Engineer: The target is a nuclear transport factor 2 family protein from Bacteroidota, possibly a single domain of it.

Target sequence: MKSTENEKLVKTYFEHFNNHDWKKMAEMYTETADFKDPSLGVGIVKQTQQQTSKKYSELNKIFPDLKDEVKAVYPSGDNHIVVEFISTGTAPDNSKFELPICTIFTIKNGKITKDFTYYDNFEE

Starting binder: QLFAYIYILYLYLKRQVRKMKNKEEAKEIAEMLEKAKSLFRNASGDAAKKVDKGFNILLEALKKVEQ

Folding the sequences together gives this model.
């Protein structure tokens, strides 16, 4: 897949995310995809499309205004694209959060197979 | 980034436990903590284990207040 196609895929992904269309967003992954995140430690978690969609739907009930603002997109070859974005939302006590995130997507055959996310630690 | 949002929810709830003043708030916080823990289901690794222990510690403390 050409790098321009991967950029379009990422644009569509974040459009679905920001429309809170969790089913359409989750369908952009392979049926089971690999996830990494600092909160998971060194391990990789495998999730189905349904698990991803359901978990975001439940999170959206708690944070109704979840939003990702893409800051930069860096395609790398045919199978990787790095995205810098700011994740924001409002907690039930009206406090707001803002988290700069770097995610490396691995893309094969027009689907996301890996979603490896990196950010700095929060302080409590 | 899914797990980042779940971790943000955990940190938010941890702060709410420190700020709670009564049984009603404790019950509301406990319900959200059970939800957050369920969203972390299938997570593994050392950092995930630390977060899971944190959920359990907070839930146990809140159950005593609810009674």

Analyst: All structures and binding changes here come from a computational model, not from measurement.

Engineer: How do the binder mutations Tyr12Glu and Leu39Phe affect complex formation?

Analyst: It is predicted to be strongly disfavoured. In the starting template, Tyr12 rests on the target's Ala91, Pro92 and Asp93, and Leu39 on its Lys55, Glu58 and Leu59. Glutamate might repel Asp93, but the mutant cannot be placed reliably, so neither mutation can be singled out.

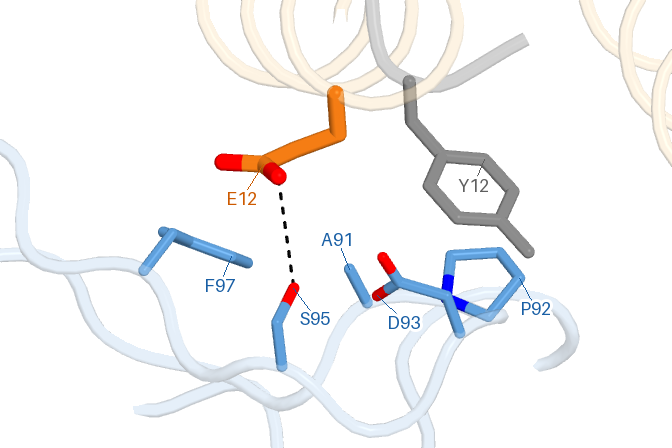
Tyr12Glu near target Ala91, Pro92 and Asp93, with the old side chain gray, the new one orange and target residues blue. Only one of the repeated predictions is pictured each time, with dashes for its possible hydrogen bonds; the text goes by what most predictions agree on, which may be fewer bonds.

Engineer: What is the net effect of Leu11Arg?

Analyst: A predicted loss in binding. Leu11, in the binder's first helix, packs against target Phe122, whereas arginine only grazes Phe122 and Glu124. The aromatic ring probably prefers a nonpolar partner.

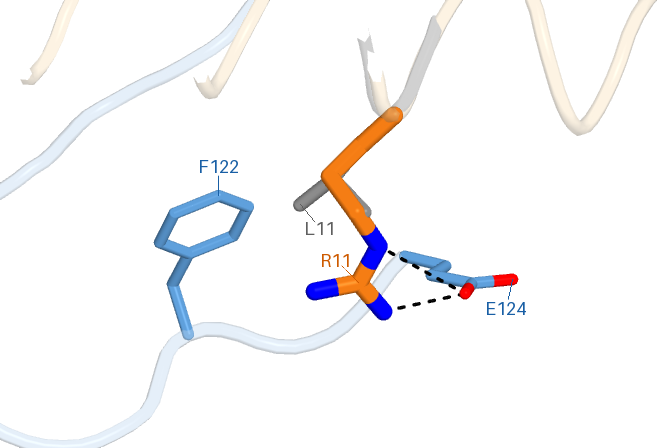
Leu11Arg beside target Phe122 and Glu124.

Engineer: Weaker or stronger with Leu9Gln and Lys35Gln?

Analyst: Much weaker, by prediction. Gln9 still reaches the target's Ile62 and Phe63, but brings a polar amide to a greasy patch. In the binder's second helix, Gln35 gives up lysine's salt bridge to target Glu58. Either could be costly.

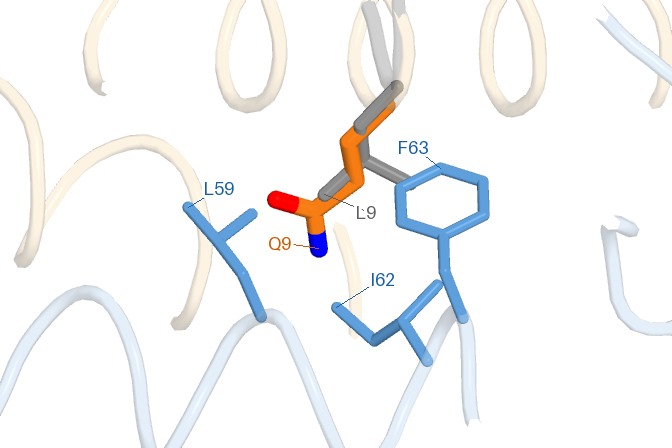
Leu9Gln beside target Leu59, Ile62 and Phe63.

Engineer: Ile8Met would impair recognition of the target. True?

Analyst: Not true; predicted recognition stays steady. Methionine in this first-helix position keeps isoleucine's contacts with target Phe97 and Leu99 and loses Phe122, apparently a dispensable contact here. The template keeps Ile8.

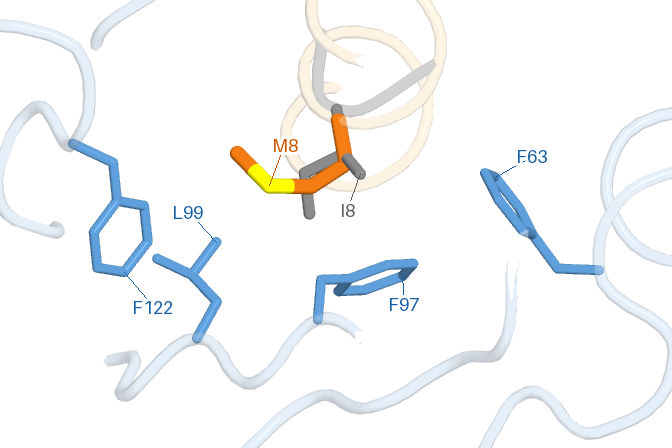
Ile8Met among target Phe97, Leu99 and Phe122.

Engineer: What's the verdict on Tyr5Leu with Ala30Asp?

Analyst: Favourable: predicted binding improves, and both mutations enter the template. Tyr5 sits among the target's Phe17, Tyr56, Leu59, Leu66 and Phe97, hydrogen bonding to Asp68 and Ser87. Leucine drops those bonds but keeps the hydrophobic contacts, while the binder's first three residues gain contacts. A smaller side chain may let that end settle better. Position 30 makes no lasting target contact either way, but a contribution from it cannot be excluded.

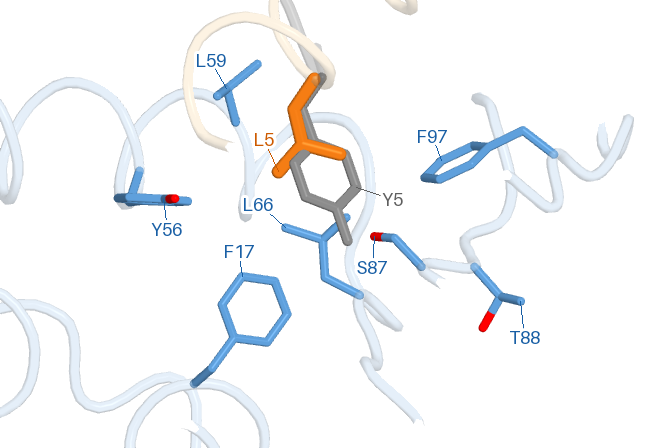
Tyr5Leu among target Phe17, Tyr56, Leu59, Leu66 and Phe97.

Engineer: What do Arg41Glu and Leu59Trp in the binder do to complex formation?

Analyst: It is predicted to be disfavoured. Arginine and glutamate alike only brush the target around Ser39 to Gly41. In the binder's third helix, Trp59 keeps leucine's contact with target Glu58 and adds Ile62. The contacts don't explain the loss; charge reversal or bulk might.

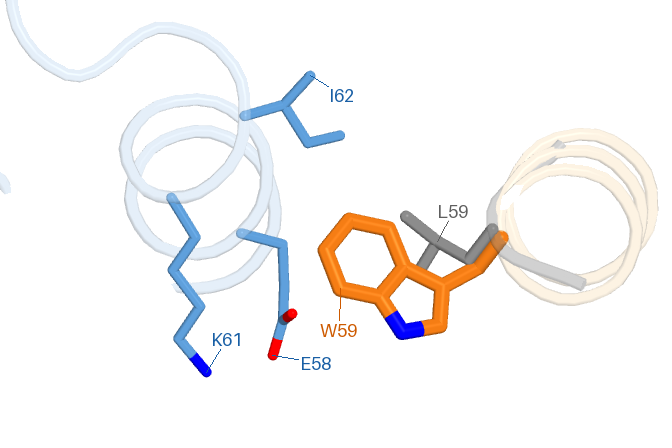
Leu59Trp near target Glu58, Lys61 and Ile62.

Engineer: What is the net effect of Tyr7Leu with Leu9Lys?

Analyst: A large predicted loss. Leu7 stays against target Ser39 and trades Phe122 for Tyr119. Lys9 puts a charge against the target's nonpolar Leu59, Ile62 and Phe63. Both polar replacements of Leu9 accompany large losses, suggesting it should stay hydrophobic, though neither comes alone.

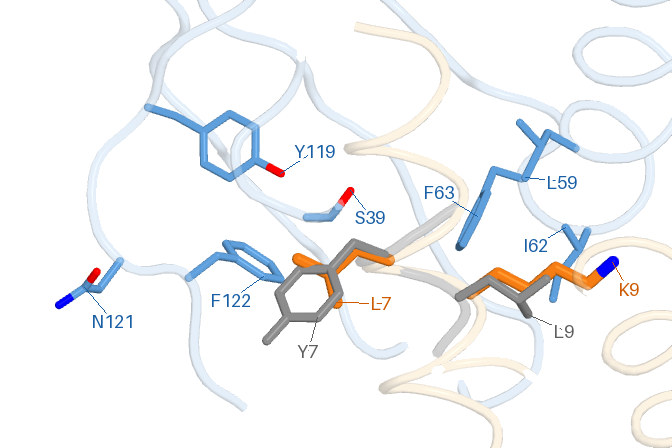
Tyr7Leu and Leu9Lys with target Ser39, Ile62, Phe63, Tyr119 and Phe122.

Engineer: Weaker or stronger with Ile8Lys?

Analyst: Neither, by prediction. In the current template, Ile8 touches target Phe63, Phe97 and Phe122; lysine retains only Phe97. Perhaps its hydrocarbon stem packs there while the charged tip reaches water.

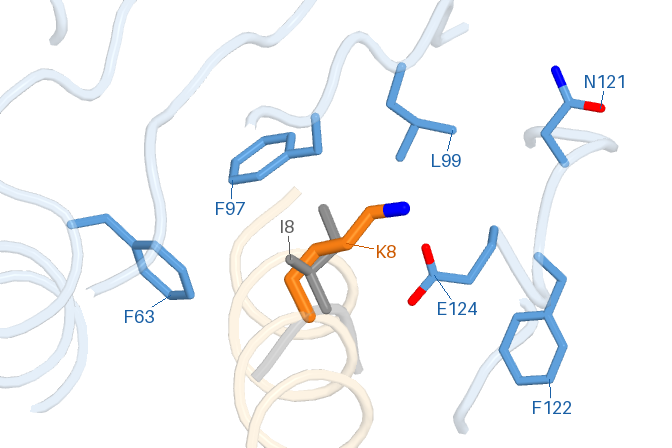
Ile8Lys near target Phe63, Phe97 and Phe122.

Engineer: Ile8Val would impair recognition. True?

Analyst: Not true; it is expected to hold steady. The shorter valine keeps target Phe63 and Phe97 and loses Phe122. All three replacements preserve contact with Phe97, which may be all this position needs. Ile8 stays.

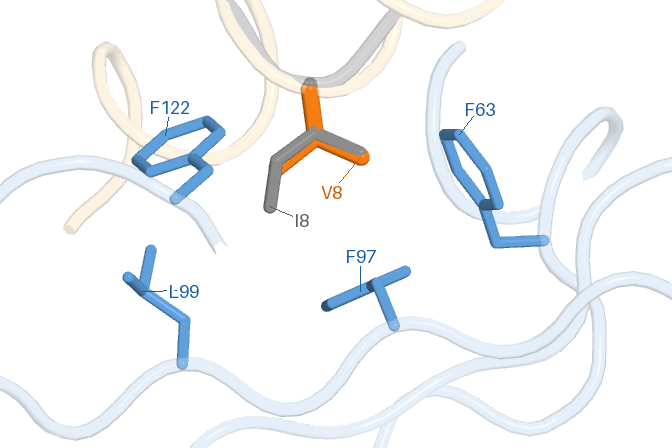
Ile8Val near target Phe63, Phe97 and Phe122.

Engineer: What's the verdict on Gln1His?

Analyst: Neutral, with predicted binding about the same. At the binder's tip, both side chains lie against target Phe17 and Phe85 and hydrogen bond to Asp68 and Ser87. Histidine exchanges a backbone bond to Thr117 for one to Tyr56, so it seems to do an equivalent job. The template keeps glutamine.

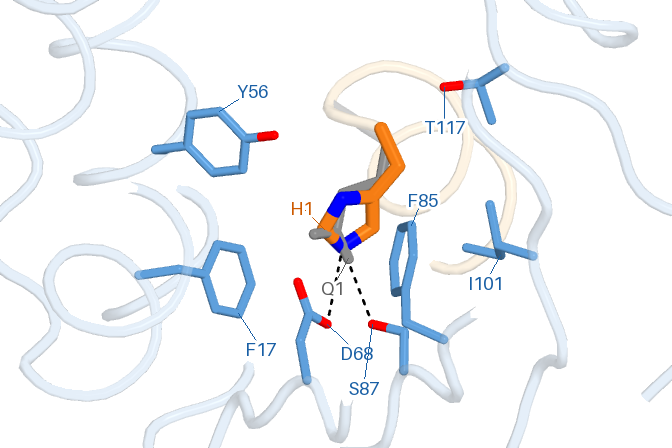
Gln1His among target Phe17, Asp68, Phe85 and Ser87.

Engineer: How does Ala47Leu affect complex formation?

Analyst: It is predicted to be disfavoured. Ala47, in the binder's third helix, touches target Val45. Leucine meets Ser39 instead, and the binder shifts. Some polar bonds form, but binder Leu2, Ile8 and Val51 each lose a packing contact. The larger side chain may not fit the original arrangement.

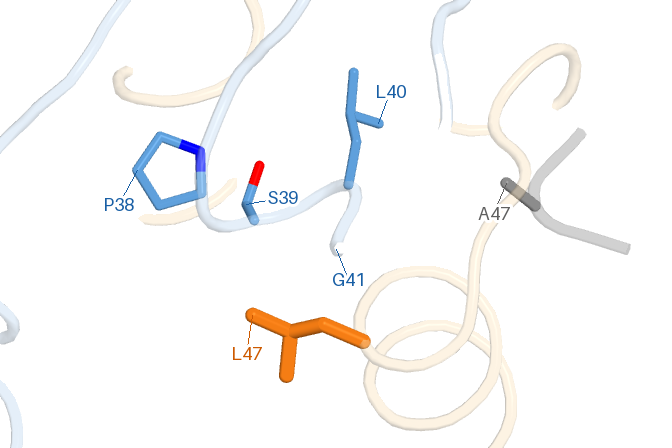
Ala47Leu near target Pro38, Ser39 and Leu40, with the old binder laid onto the new pose.

Engineer: What is the net effect of Tyr12Trp?

Analyst: No net effect is predicted, so tyrosine stays. Tryptophan covers the same target loop, Ala91 to Asp93, and adds a hydrogen bond to Asp93. Losses elsewhere, including binder Arg15's bond to target Ser95, may offset that.

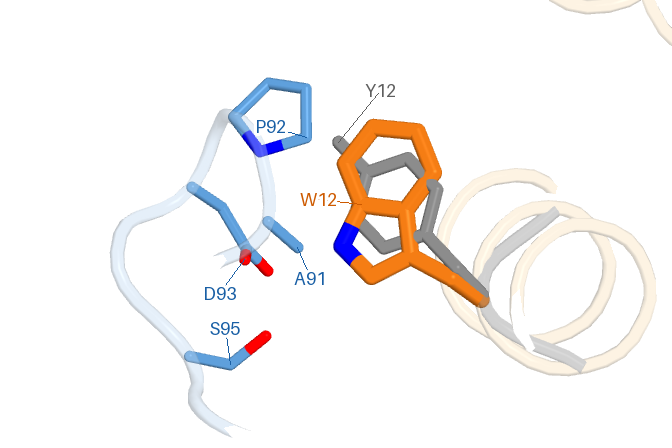
Tyr12Trp against target Ala91, Pro92 and Asp93.

Engineer: Weaker or stronger with Ser44Pro?

Analyst: Stronger, by prediction, and it joins the template. Neither residue has a lasting target contact from this loop between the binder's second and third helices. Proline restricts the backbone and may help position them. Binder Leu9 also gains contact with target Leu59, but the cause of the improvement is uncertain.

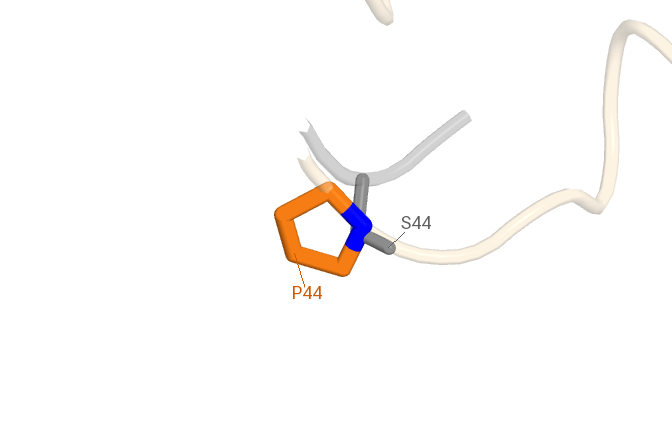
Ser44Pro, with no target residue close enough to be drawn.

Engineer: Phe55Asp in the binder would impair recognition. True?

Analyst: True, recognition is predicted to suffer. Phe55, in the third helix, lies across the target's Lys55, Glu58 and Leu59. Aspartate keeps only a salt bridge to that lysine, and several other binder residues lose packing. One ion pair apparently cannot replace the ring's broad nonpolar surface.

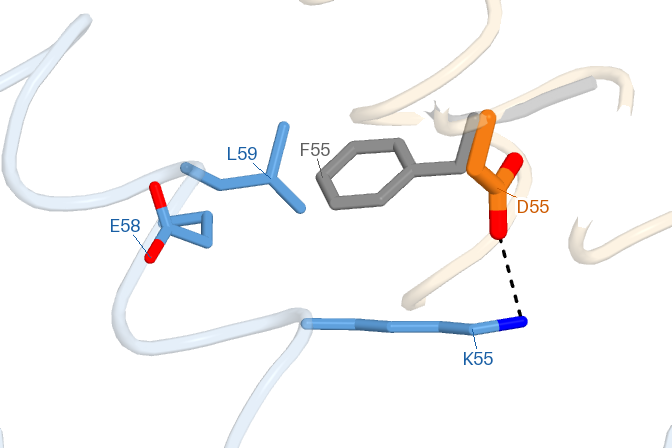
Phe55Asp beside target Lys55, Glu58 and Leu59.

Engineer: What's the verdict on Ala48Ser?

Analyst: Favourable: modelled binding improves, and the template takes it. Ala48, in the third helix, hardly reaches the target. Serine hydrogen bonds to the target's Gln47, Gln51 and Lys46 backbone. Its hydroxyl probably suits this polar patch because it supplies bonds with little extra bulk.

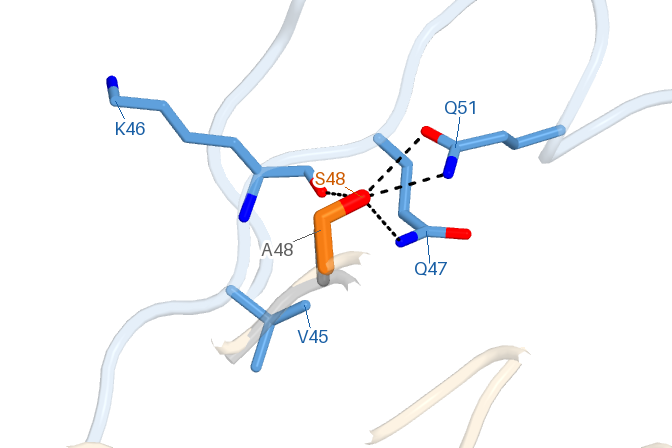
Ala48Ser beside target Lys46, Gln47 and Gln51.

Engineer: What do Tyr12Ile and Leu59Tyr in the binder do to complex formation?

Analyst: It is predicted to be disfavoured. Ile12 keeps target Ala91 and gains Phe63 but leaves Pro92 and Asp93, and binder Lys19 loses its salt bridge to Asp93. Tyr59 trades target Glu58 for Ile62. Poorer coverage of the loop or extra bulk at 59 could be responsible.

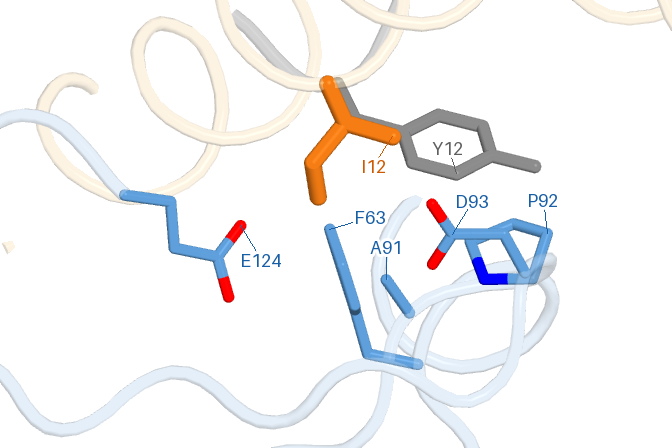
Tyr12Ile near target Phe63, Ala91, Pro92 and Asp93.

Engineer: Which design is best overall?

Analyst: The one carrying Tyr5Leu, Ala30Asp, Ser44Pro and Ala48Ser. It is predicted to bind far better than the starting binder, with a confidently modelled interface.

Final sequence: QLFALIYILYLYLKRQVRKMKNKEEAKEIDEMLEKAKSLFRNAPGDASKKVDKGFNILLEALKKVEQ

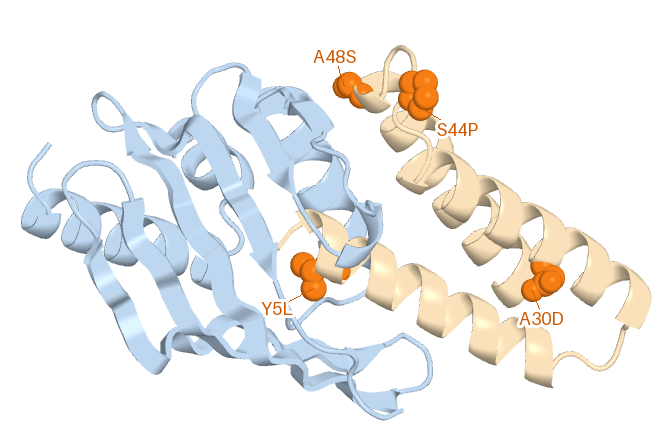
The final complex, with the target pale blue, the binder pale orange and the changed side chains as orange spheres.

Engineer: What does this target want from a binder?

Analyst: The predictions favour a first helix with hydrophobic side chains at 5, 9 and 11, facing the target's Phe17 pocket, its Ile62 and Phe63 patch, and Phe122, respectively. Position 1 suits a hydrogen-bonding residue for target Asp68 and Ser87. Position 12 accepts tyrosine or tryptophan against the loop around target Pro92, and position 8 is forgiving.

In the third helix, they favour a small residue at 47, serine at 48 and phenylalanine at 55, with proline at 44 in the preceding loop. They argue against arginine at 11, leucine at 47 and aspartate at 55. Less certainly, since the evidence comes from paired mutations, they disfavour polar residues at 9, glutamate or isoleucine at 12, and large aromatics at 59.